# Designing a minibinder against a Ligilactobacillus agilis PRD domain-containing protein

Target sequence: MNFIKNFNNNAALVADQAGNEWIVLGKGVGFGQKLGQPIDEAKIERRFKTAGSDDTTLATIKSVSPLTLEATSAAIKLIEAESPIRFDNFQYLALADHIDFAIIRSEGGIDMEDRALRWEVKRLFKQEYSLAKRVVKLINGLTGASLPASEEVLMTYHLVNAESDGAKVQDTVNYPSLK

Starting binder: MSILERFIESFGGRTEEEAKKAIEERYLEQDAEYIAFLISRYLERGGSPDNPDFQELVEHLAEVIEELAELRAQ

Predicted complex (target, then binder):
């Protein structure tokens, strides 16, 4: 695949040998690239074909930080290794958007910790909550963020939603409403 | 620049007070949607509505809905 342009160091637009355009994600996939150069395909962790992508896909990739993309990929690896939950490209972007906004919330002290510490959720969804705690710990370690305990509860929601294969997300929720 | 100043810019130059209300309203809306979805999922899995933790979750939804209504009335 040949380089067309960066969105950031971890996201680029590329063309394959047939001339199809792709958005590729991966650590360092866009770093130091020039137009027409072959990319290092070993760095590609996820790819989106532009011909089938909606405006939401591109908007999300443009808006999230490269550090968020790295943390999202690591979080998904942990979740898929320890559960039957699987993330398609849509669910990947939803999680990336959530993580990016969670980091922004933690930086600003915009935090509803008392409201988000719902002891009943921890007891009603024990397995998902236990995994969510490990996911938040992984994110904090990779990003240097200090996501509060309320983010463990919000992450539990995302895990429960991913188990539903996105049906409830499609019924009721515009993409930004889960931020 | 503070996180609040960033939110003011993203809301098209609203006042600090208008931005704080909009942020609070968004959080309450997300909480209501979140809690309502978890209630539905618990019951779909065959969870008992008599579980005290479930009853507390339903009460929390009612509290969030009331808070949201109060905020919007301002």
């Amino acid at each position: 695949m040949n380089f067309i342009k960066n969105f950031n160091n971890n996201a680029a637009l590329v063309a394959d040998q047939a001339g199809n355009e792709w958005i590729v994600l991966g650590k360092g996939v866009g770093f130091g690239q020039k137009l027409g150069q072959p990319i290092d395909e070993a760095k590609i962790e996820r790819r989106f074909k532009t011909a089938g992508s909606d405006d939401t896909t591109l908007a999300t990739i443009k808006s999230v930080s490269p550090l968020t993309l790295e943390a999202t990929s690591a979080a998904i690896k942990l979740i898929e290794a320890e559960s039957p939950i699987r993330f398609d490209n849509f669910q990947y972007l939803a999680l990336a958007d959530h993580i990016d906004f969670a980091i922004i919330r933690s930086e600003g002290g915009i935090d509803m910790e008392d409201r988000a510490l719902r002891w009943e959720v921890k007891r009603l969804f024990k397995q998902e909550y236990s995994l969510a705690k490990r996911v938040v710990k992984l994110i904090n370690g990779l990003t240097g963020a200090s996501l509060p305990a309320s983010e463990e509860v919000l992450m539990t929601y995302h895990l429960v939603n991913a188990e539903s294969d996105g049906a409830k997300v499609q019924d009721t929720v515009n993409y930004p409403s889960l931020k | 620049m503070s996180i609040l100043e960033r939110f003011i810019e993203s809301f098209g130059g609203r006042t600090e007070e208008e931005a704080k209300k909009a942020i609070e309203e968004r959080y309450l809306e997300q909480d209501a949607e979140y809690i309502a979805f978890l209630i539905s999922r618990y019951l779909e899995r065959g969870g008992s509505p008599d579980n005290p933790d479930f009853q507390e979750l339903v009460e929390h939804l009612a509290e969030v809905i009331e808070e949201l209504a109060e905020l919007r009335a301002q």

The binder has 74 residues in three helices, so every higher residue number belongs to the target. Helix 2 lays Y34, F37, L38 and Y42 across a largely hydrophobic surface formed by target L124, F125, L154, Y157 and V160. Helix 3 meets E120, R123 and L124, while helix 1 reaches I104 and I110.

All structures and binding changes here are computed, and none is measured. Each trial is compared with the template, the best design up to that point.

## Trial 1: Q30N/E33W/F54L

Q30N/E33W/F54L leaves predicted affinity about the same. W33 finds target V169 and V173, but the shorter N30 gives up glutamine's hydrogen bonding to the backbone of S177 and K179. These effects may cancel. Position 54 only grazes L124 either way, and the template stays.

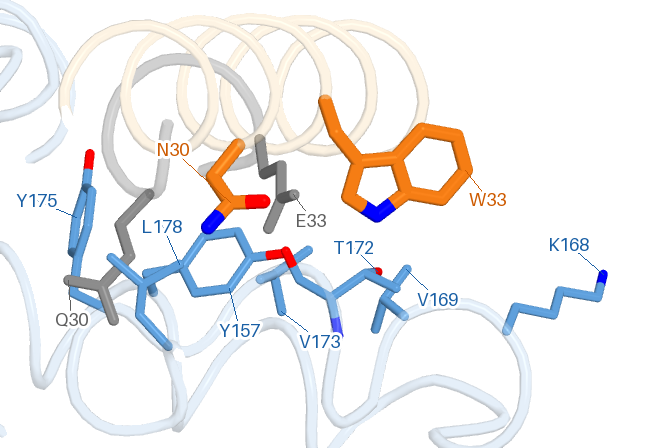
Q30N and E33W near target V169, V173 and Y175, with old side chains gray, new ones orange and target residues blue. Dashes in these pictures mark polar contacts in a single prediction; some don't hold up in repeat predictions, and the text doesn't count them.

## Trial 2: Y27F/Q30N

Y27F/Q30N is predicted to be harmless, but is not kept. Without its hydroxyl, the ring at binder position 27 moves from target R105 and I110 to R115. N30 again loses the backbone hydrogen bonding, which therefore looks dispensable.

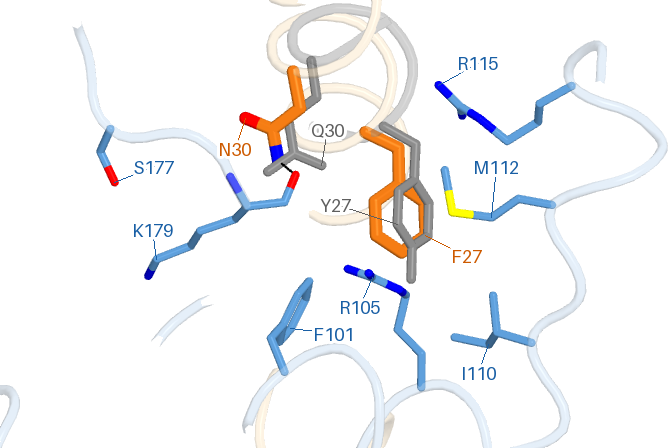
Y27F and Q30N with target R105, I110, R115, S177 and K179.

## Trial 3: Y34I/S40R/E63R

Y34I/S40R/E63R brings a predicted gain and becomes the template. The smaller I34 keeps target Y157 but releases L154, and the binder shifts so that H60 meets L117. R40 has no stable contact and R63 only brushes E120, though their positive charge may suit the acidic residues around the site. No one replacement can be credited.

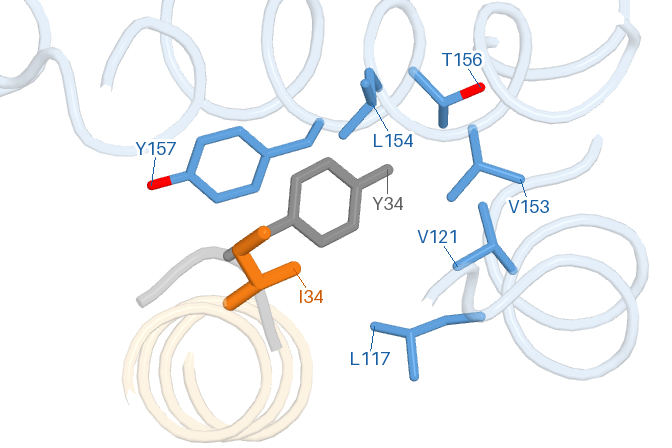
Y34I with target L117, L154 and Y157.

## Trial 4: I3W/R41V/H60R

With I3W/R41V/H60R, predicted affinity hardly moves, and the template stands. W3 touches the same target residues as isoleucine: F101, R105 and I110. V41 trades a hydrogen bond to S164 for contact with F125, and R60 turns a hydrogen bond to E120 into a salt bridge.

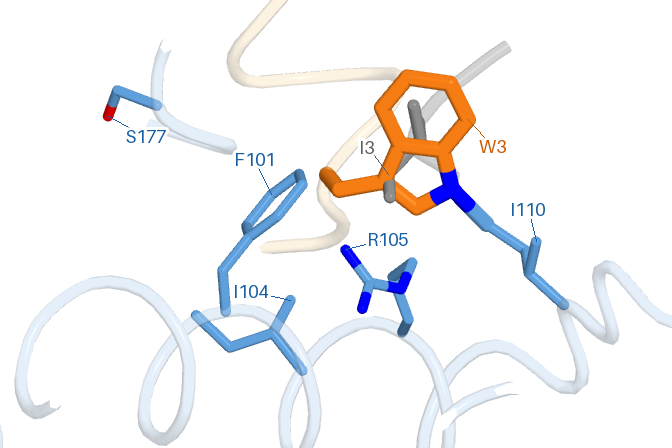
I3W with target F101, R105 and I110.

## Trial 5: E33A/E56G

Predicted affinity increases with E33A/E56G, and both replacements carry forward. Binder E56 sits against target E120, so glycine plausibly helps by removing repulsion between two negative charges. Position 33 stays peripheral, lightly touching Y175 in place of T172. The pose also shifts, and neither replacement is tested alone.

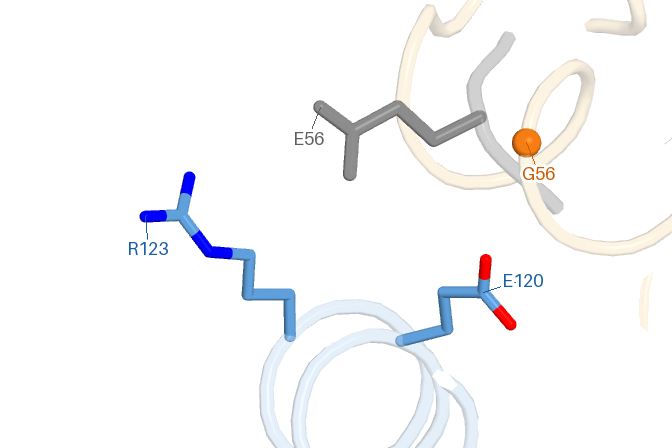
E56G beside target E120 and R123.

## Trial 6: R26K/Y27F/L57P

R26K/Y27F/L57P produces a large predicted loss and is dropped. K26 and F27 settle on target Y175, with position 27 leaving R105, I110 and M112. P57 still touches E120 and L124, but its binder neighbors D53 and H60 lose L124 and L117, respectively. Proline lacks a backbone hydrogen-bond donor and may distort helix 3.

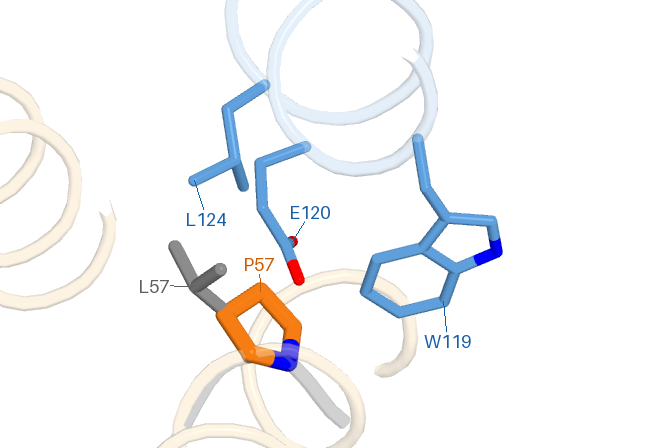
L57P with target W119, E120 and L124, the old binder laid onto the new pose.

## Trial 7: F37W/L57N/H60Y

Predicted affinity decreases sharply with F37W/L57N/H60Y, so the template is unchanged. The model cannot place this binder reliably, leaving no new contacts to interpret. Tryptophan may crowd F37's place against target Y157, V160 and N161, and polar asparagine may suit L124 less well than leucine does.

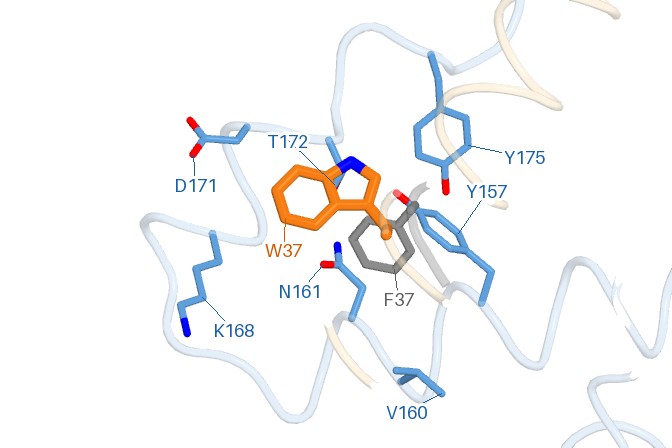
F37W with target Y157, V160, N161 and Y175.

## Trial 8: E24R/I34Y/F54L

E24R/I34Y/F54L makes no real predicted difference and is set aside. R24 gains contact with target I110 and M112. The restored Y34 keeps Y157 and hydrogen-bonds to H158, while binder F37 loses Y157. Tyrosine is workable in this setting, which cautions against crediting trial 3 to isoleucine alone.

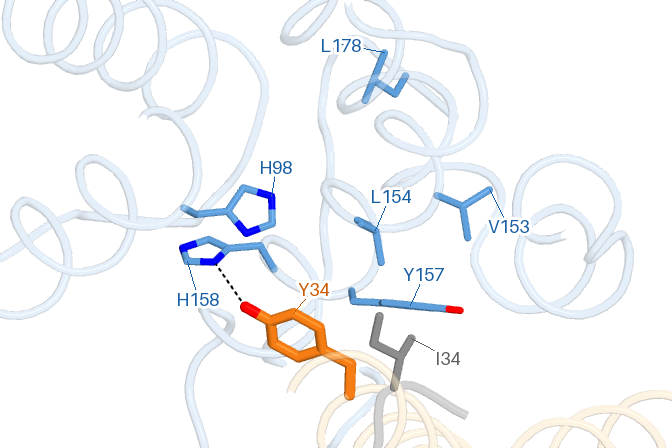
I34Y with target Y157, H158 and L178.

## Trial 9: D31A/I34P

D31A/I34P is predicted to be harmful and is rejected. Alanine removes an acid lying near target D114, which ought to be favorable. P34 keeps Y157 and exchanges L178 for L154, but a proline within helix 2 probably strains the backbone enough to outweigh that relief.

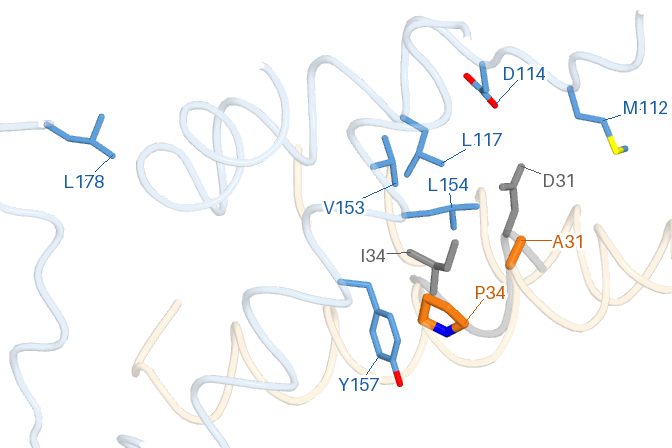
D31A and I34P with target D114, L154, Y157 and L178.

## Trial 10: L38V/L57P

For L38V/L57P the result is a predicted loss, and the template holds. V38 retains target F125 and V160 and adds Y157, while P57 leaves E120 for Y157. In the shifted pose, binder F37 loses Y157 and V160, and I35 loses L117. Both leucines give way to poorer helix formers, which may unsettle the central packing.

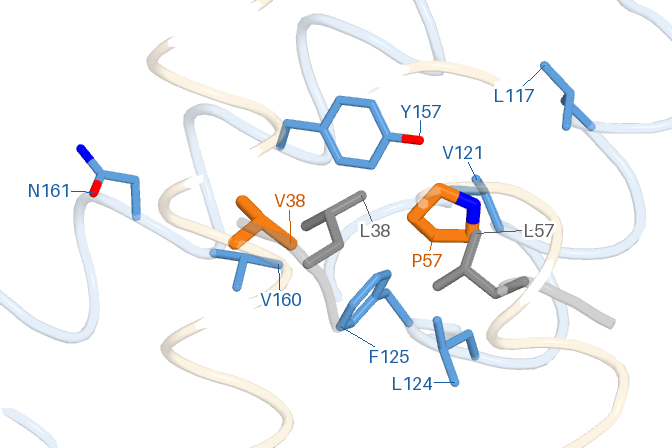
L38V and L57P with target L124, F125, Y157 and V160.

## Trial 11: Q30N/Y42E

Q30N/Y42E decreases predicted affinity and is discarded. N30 lets go of target L178. E42 still touches L124, but puts a charge against a hydrophobic side chain, and binder R45 loses its salt bridge to E163. Since Q30N is tolerated in trials 1 and 2, Y42E is the likelier cause.

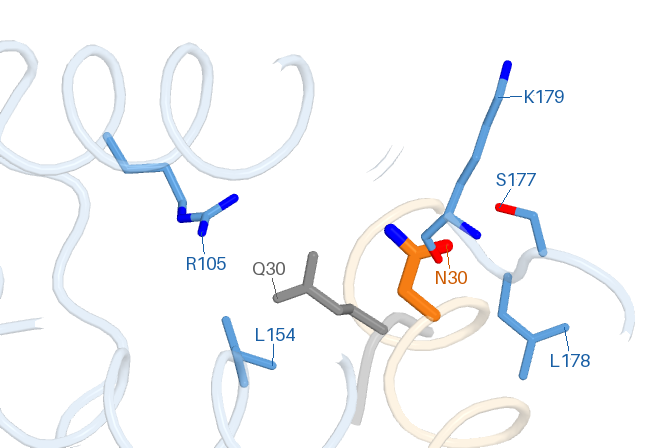
Q30N with target S177, L178 and K179.

## Trial 12: I35W/Y42S

A large predicted loss follows I35W/Y42S, and neither is kept. The bulky W35 moves off target L117 onto R118 and V121. The small S42 only skims L124 and F125, leaving little of tyrosine's packing. Either change could disturb the seating of helix 2.

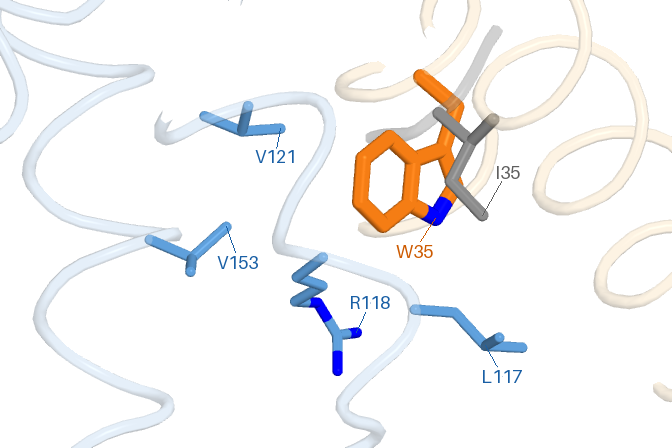
I35W with target L117, R118 and V121.

## Trial 13: A33L/I34L/Y42M

A33L/I34L/Y42M is predicted to be very harmful and is not adopted. No trustworthy pose emerges, so contacts cannot explain the result. All three new side chains are hydrophobic, suggesting that shape also matters against target Y175, Y157 and L124.

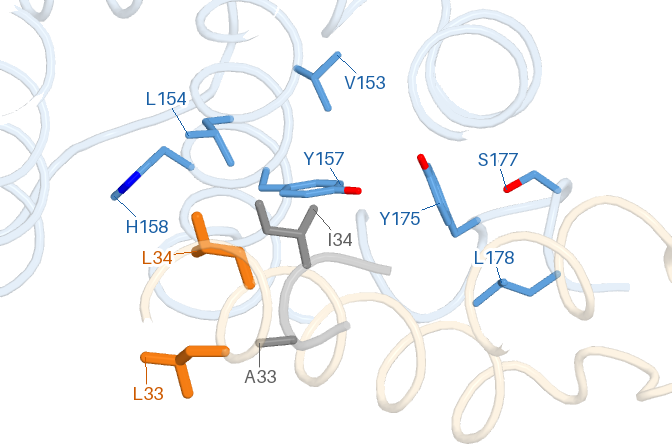
A33L and I34L with target Y157, Y175 and L178.

## Trial 14: I3L/D31K/E44K

I3L/D31K/E44K is predicted to be helpful and forms the new template. K31 converts a like-charge pairing with target D114 into a salt bridge and also rests on L117. L3 reaches I110, where the template's isoleucine has no stable contact, and K44 just grazes A167. The charge reversal at 31 is the clearest explanation, though it is not isolated.

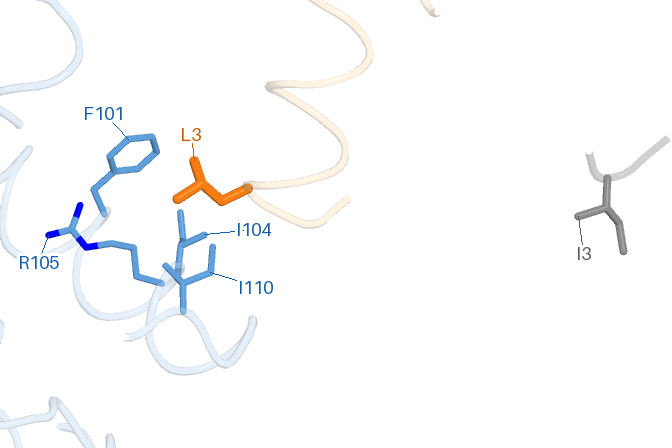
I3L with target F101, I104 and I110, the old binder laid onto the new pose.

## Trial 15: S2T/L4F/I39V

S2T/L4F/I39V gives a predicted loss, leaving the template in place. T2 brushes target E107, F4 gains E107 and G108, and position 39 stays out of contact. Binder H60 loses its packing against E120, but the contacts offer no clear explanation.

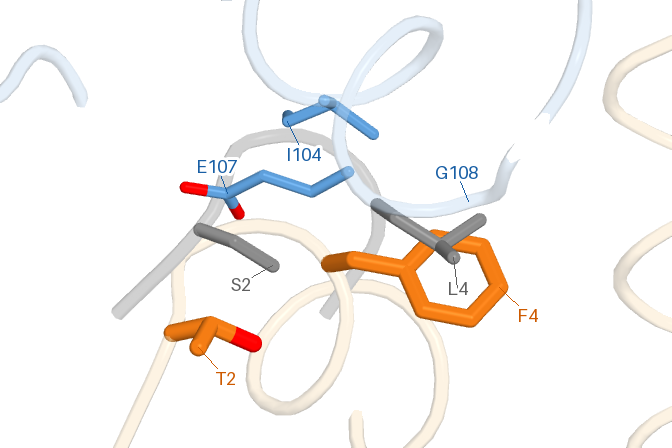
S2T and L4F with target I104, E107 and G108, the old binder laid onto the new pose.

## Trial 16: L3K/I34V/L38A

With L3K/I34V/L38A, predicted affinity decreases steeply, and the design is dropped. K3 leaves I110, hydrogen-bonds to target S65 and T68, and forms a salt bridge with D100. Meanwhile V34 loses L178, A38 loses V160, and binder I35 and F37 lose L117, Y157 and V160 between them. New polar contacts at the edge apparently cannot compensate for smaller side chains at the center.

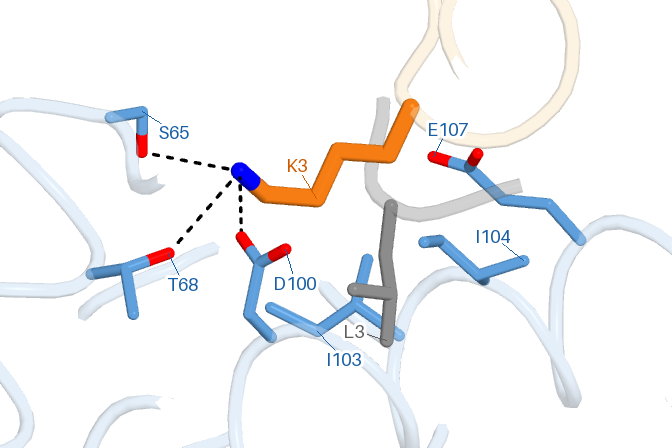
L3K with target S65, T68, D100 and E107, the old binder laid onto the new pose.

## Trial 17: R6K/Q30N/H60A

R6K/Q30N/H60A is predicted to be roughly neutral, and the template remains. K6 and N30 withdraw from target I104 and S177, and A60 gives up histidine's hydrogen bonds to D114 and E120. These bonds may be dispensable, or new helix 1 backbone bonds to E107 may offset their loss.

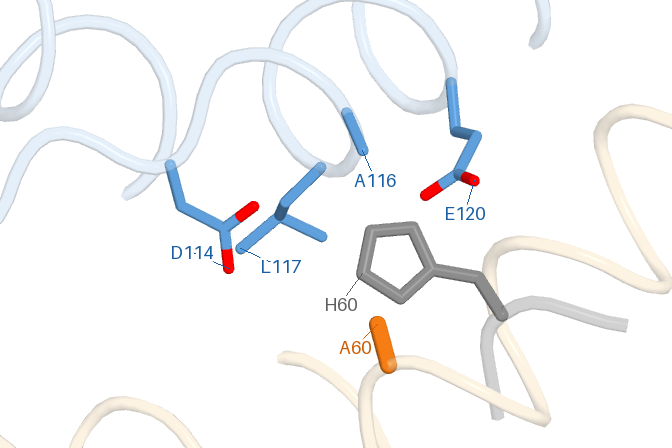
H60A with target D114, A116, L117 and E120.

## The resulting design

The best design comes from trial 14 and carries I3L/D31K/E33A/Y34I/S40R/E44K/E56G/E63R. It shows a large predicted gain over the start, with a confidently modelled interface.

Final binder: MSLLERFIESFGGRTEEEAKKAIEERYLEQKAAIIAFLIRRYLKRGGSPDNPDFQGLVEHLARVIEELAELRAQ

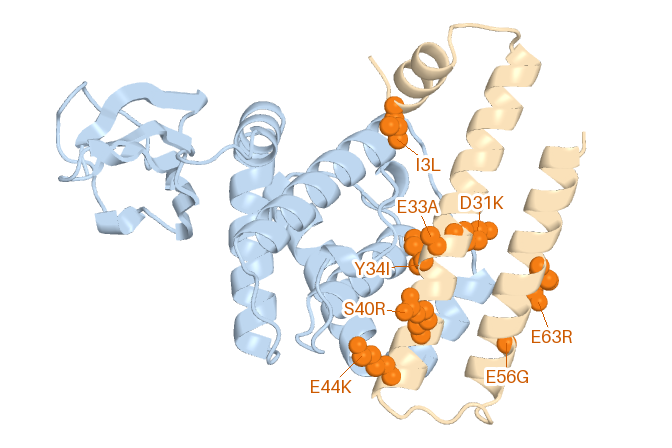
The final complex, with the target pale blue, the binder pale orange and side chains that differ from the start as orange spheres.

## What this target wants

The predictions favor a well-fitted hydrophobic face. On binder helix 2, that means isoleucine or perhaps tyrosine at 34 against target Y157, I35 against L117, F37 against Y157 and V160, L38 against F125 and V160, and Y42 against L124. Helix 3 adds L57 against L124. Every trial replacing 35, 37, 38, 42 or 57 gives a predicted loss, though always alongside other replacements.

Around that face, the predictions favor complementary charge: binder K31 for target D114, R45 for E128 and E163, D53 for R123, and no acid at 56 beside E120. Binder positions 30, 41, 54 and 60 appear more forgiving.

The modelled results argue against proline within the helices, smaller side chains at 38 or 42, tryptophan at 35 or 37, and extra helix 1 contacts that come at the expense of the central packing.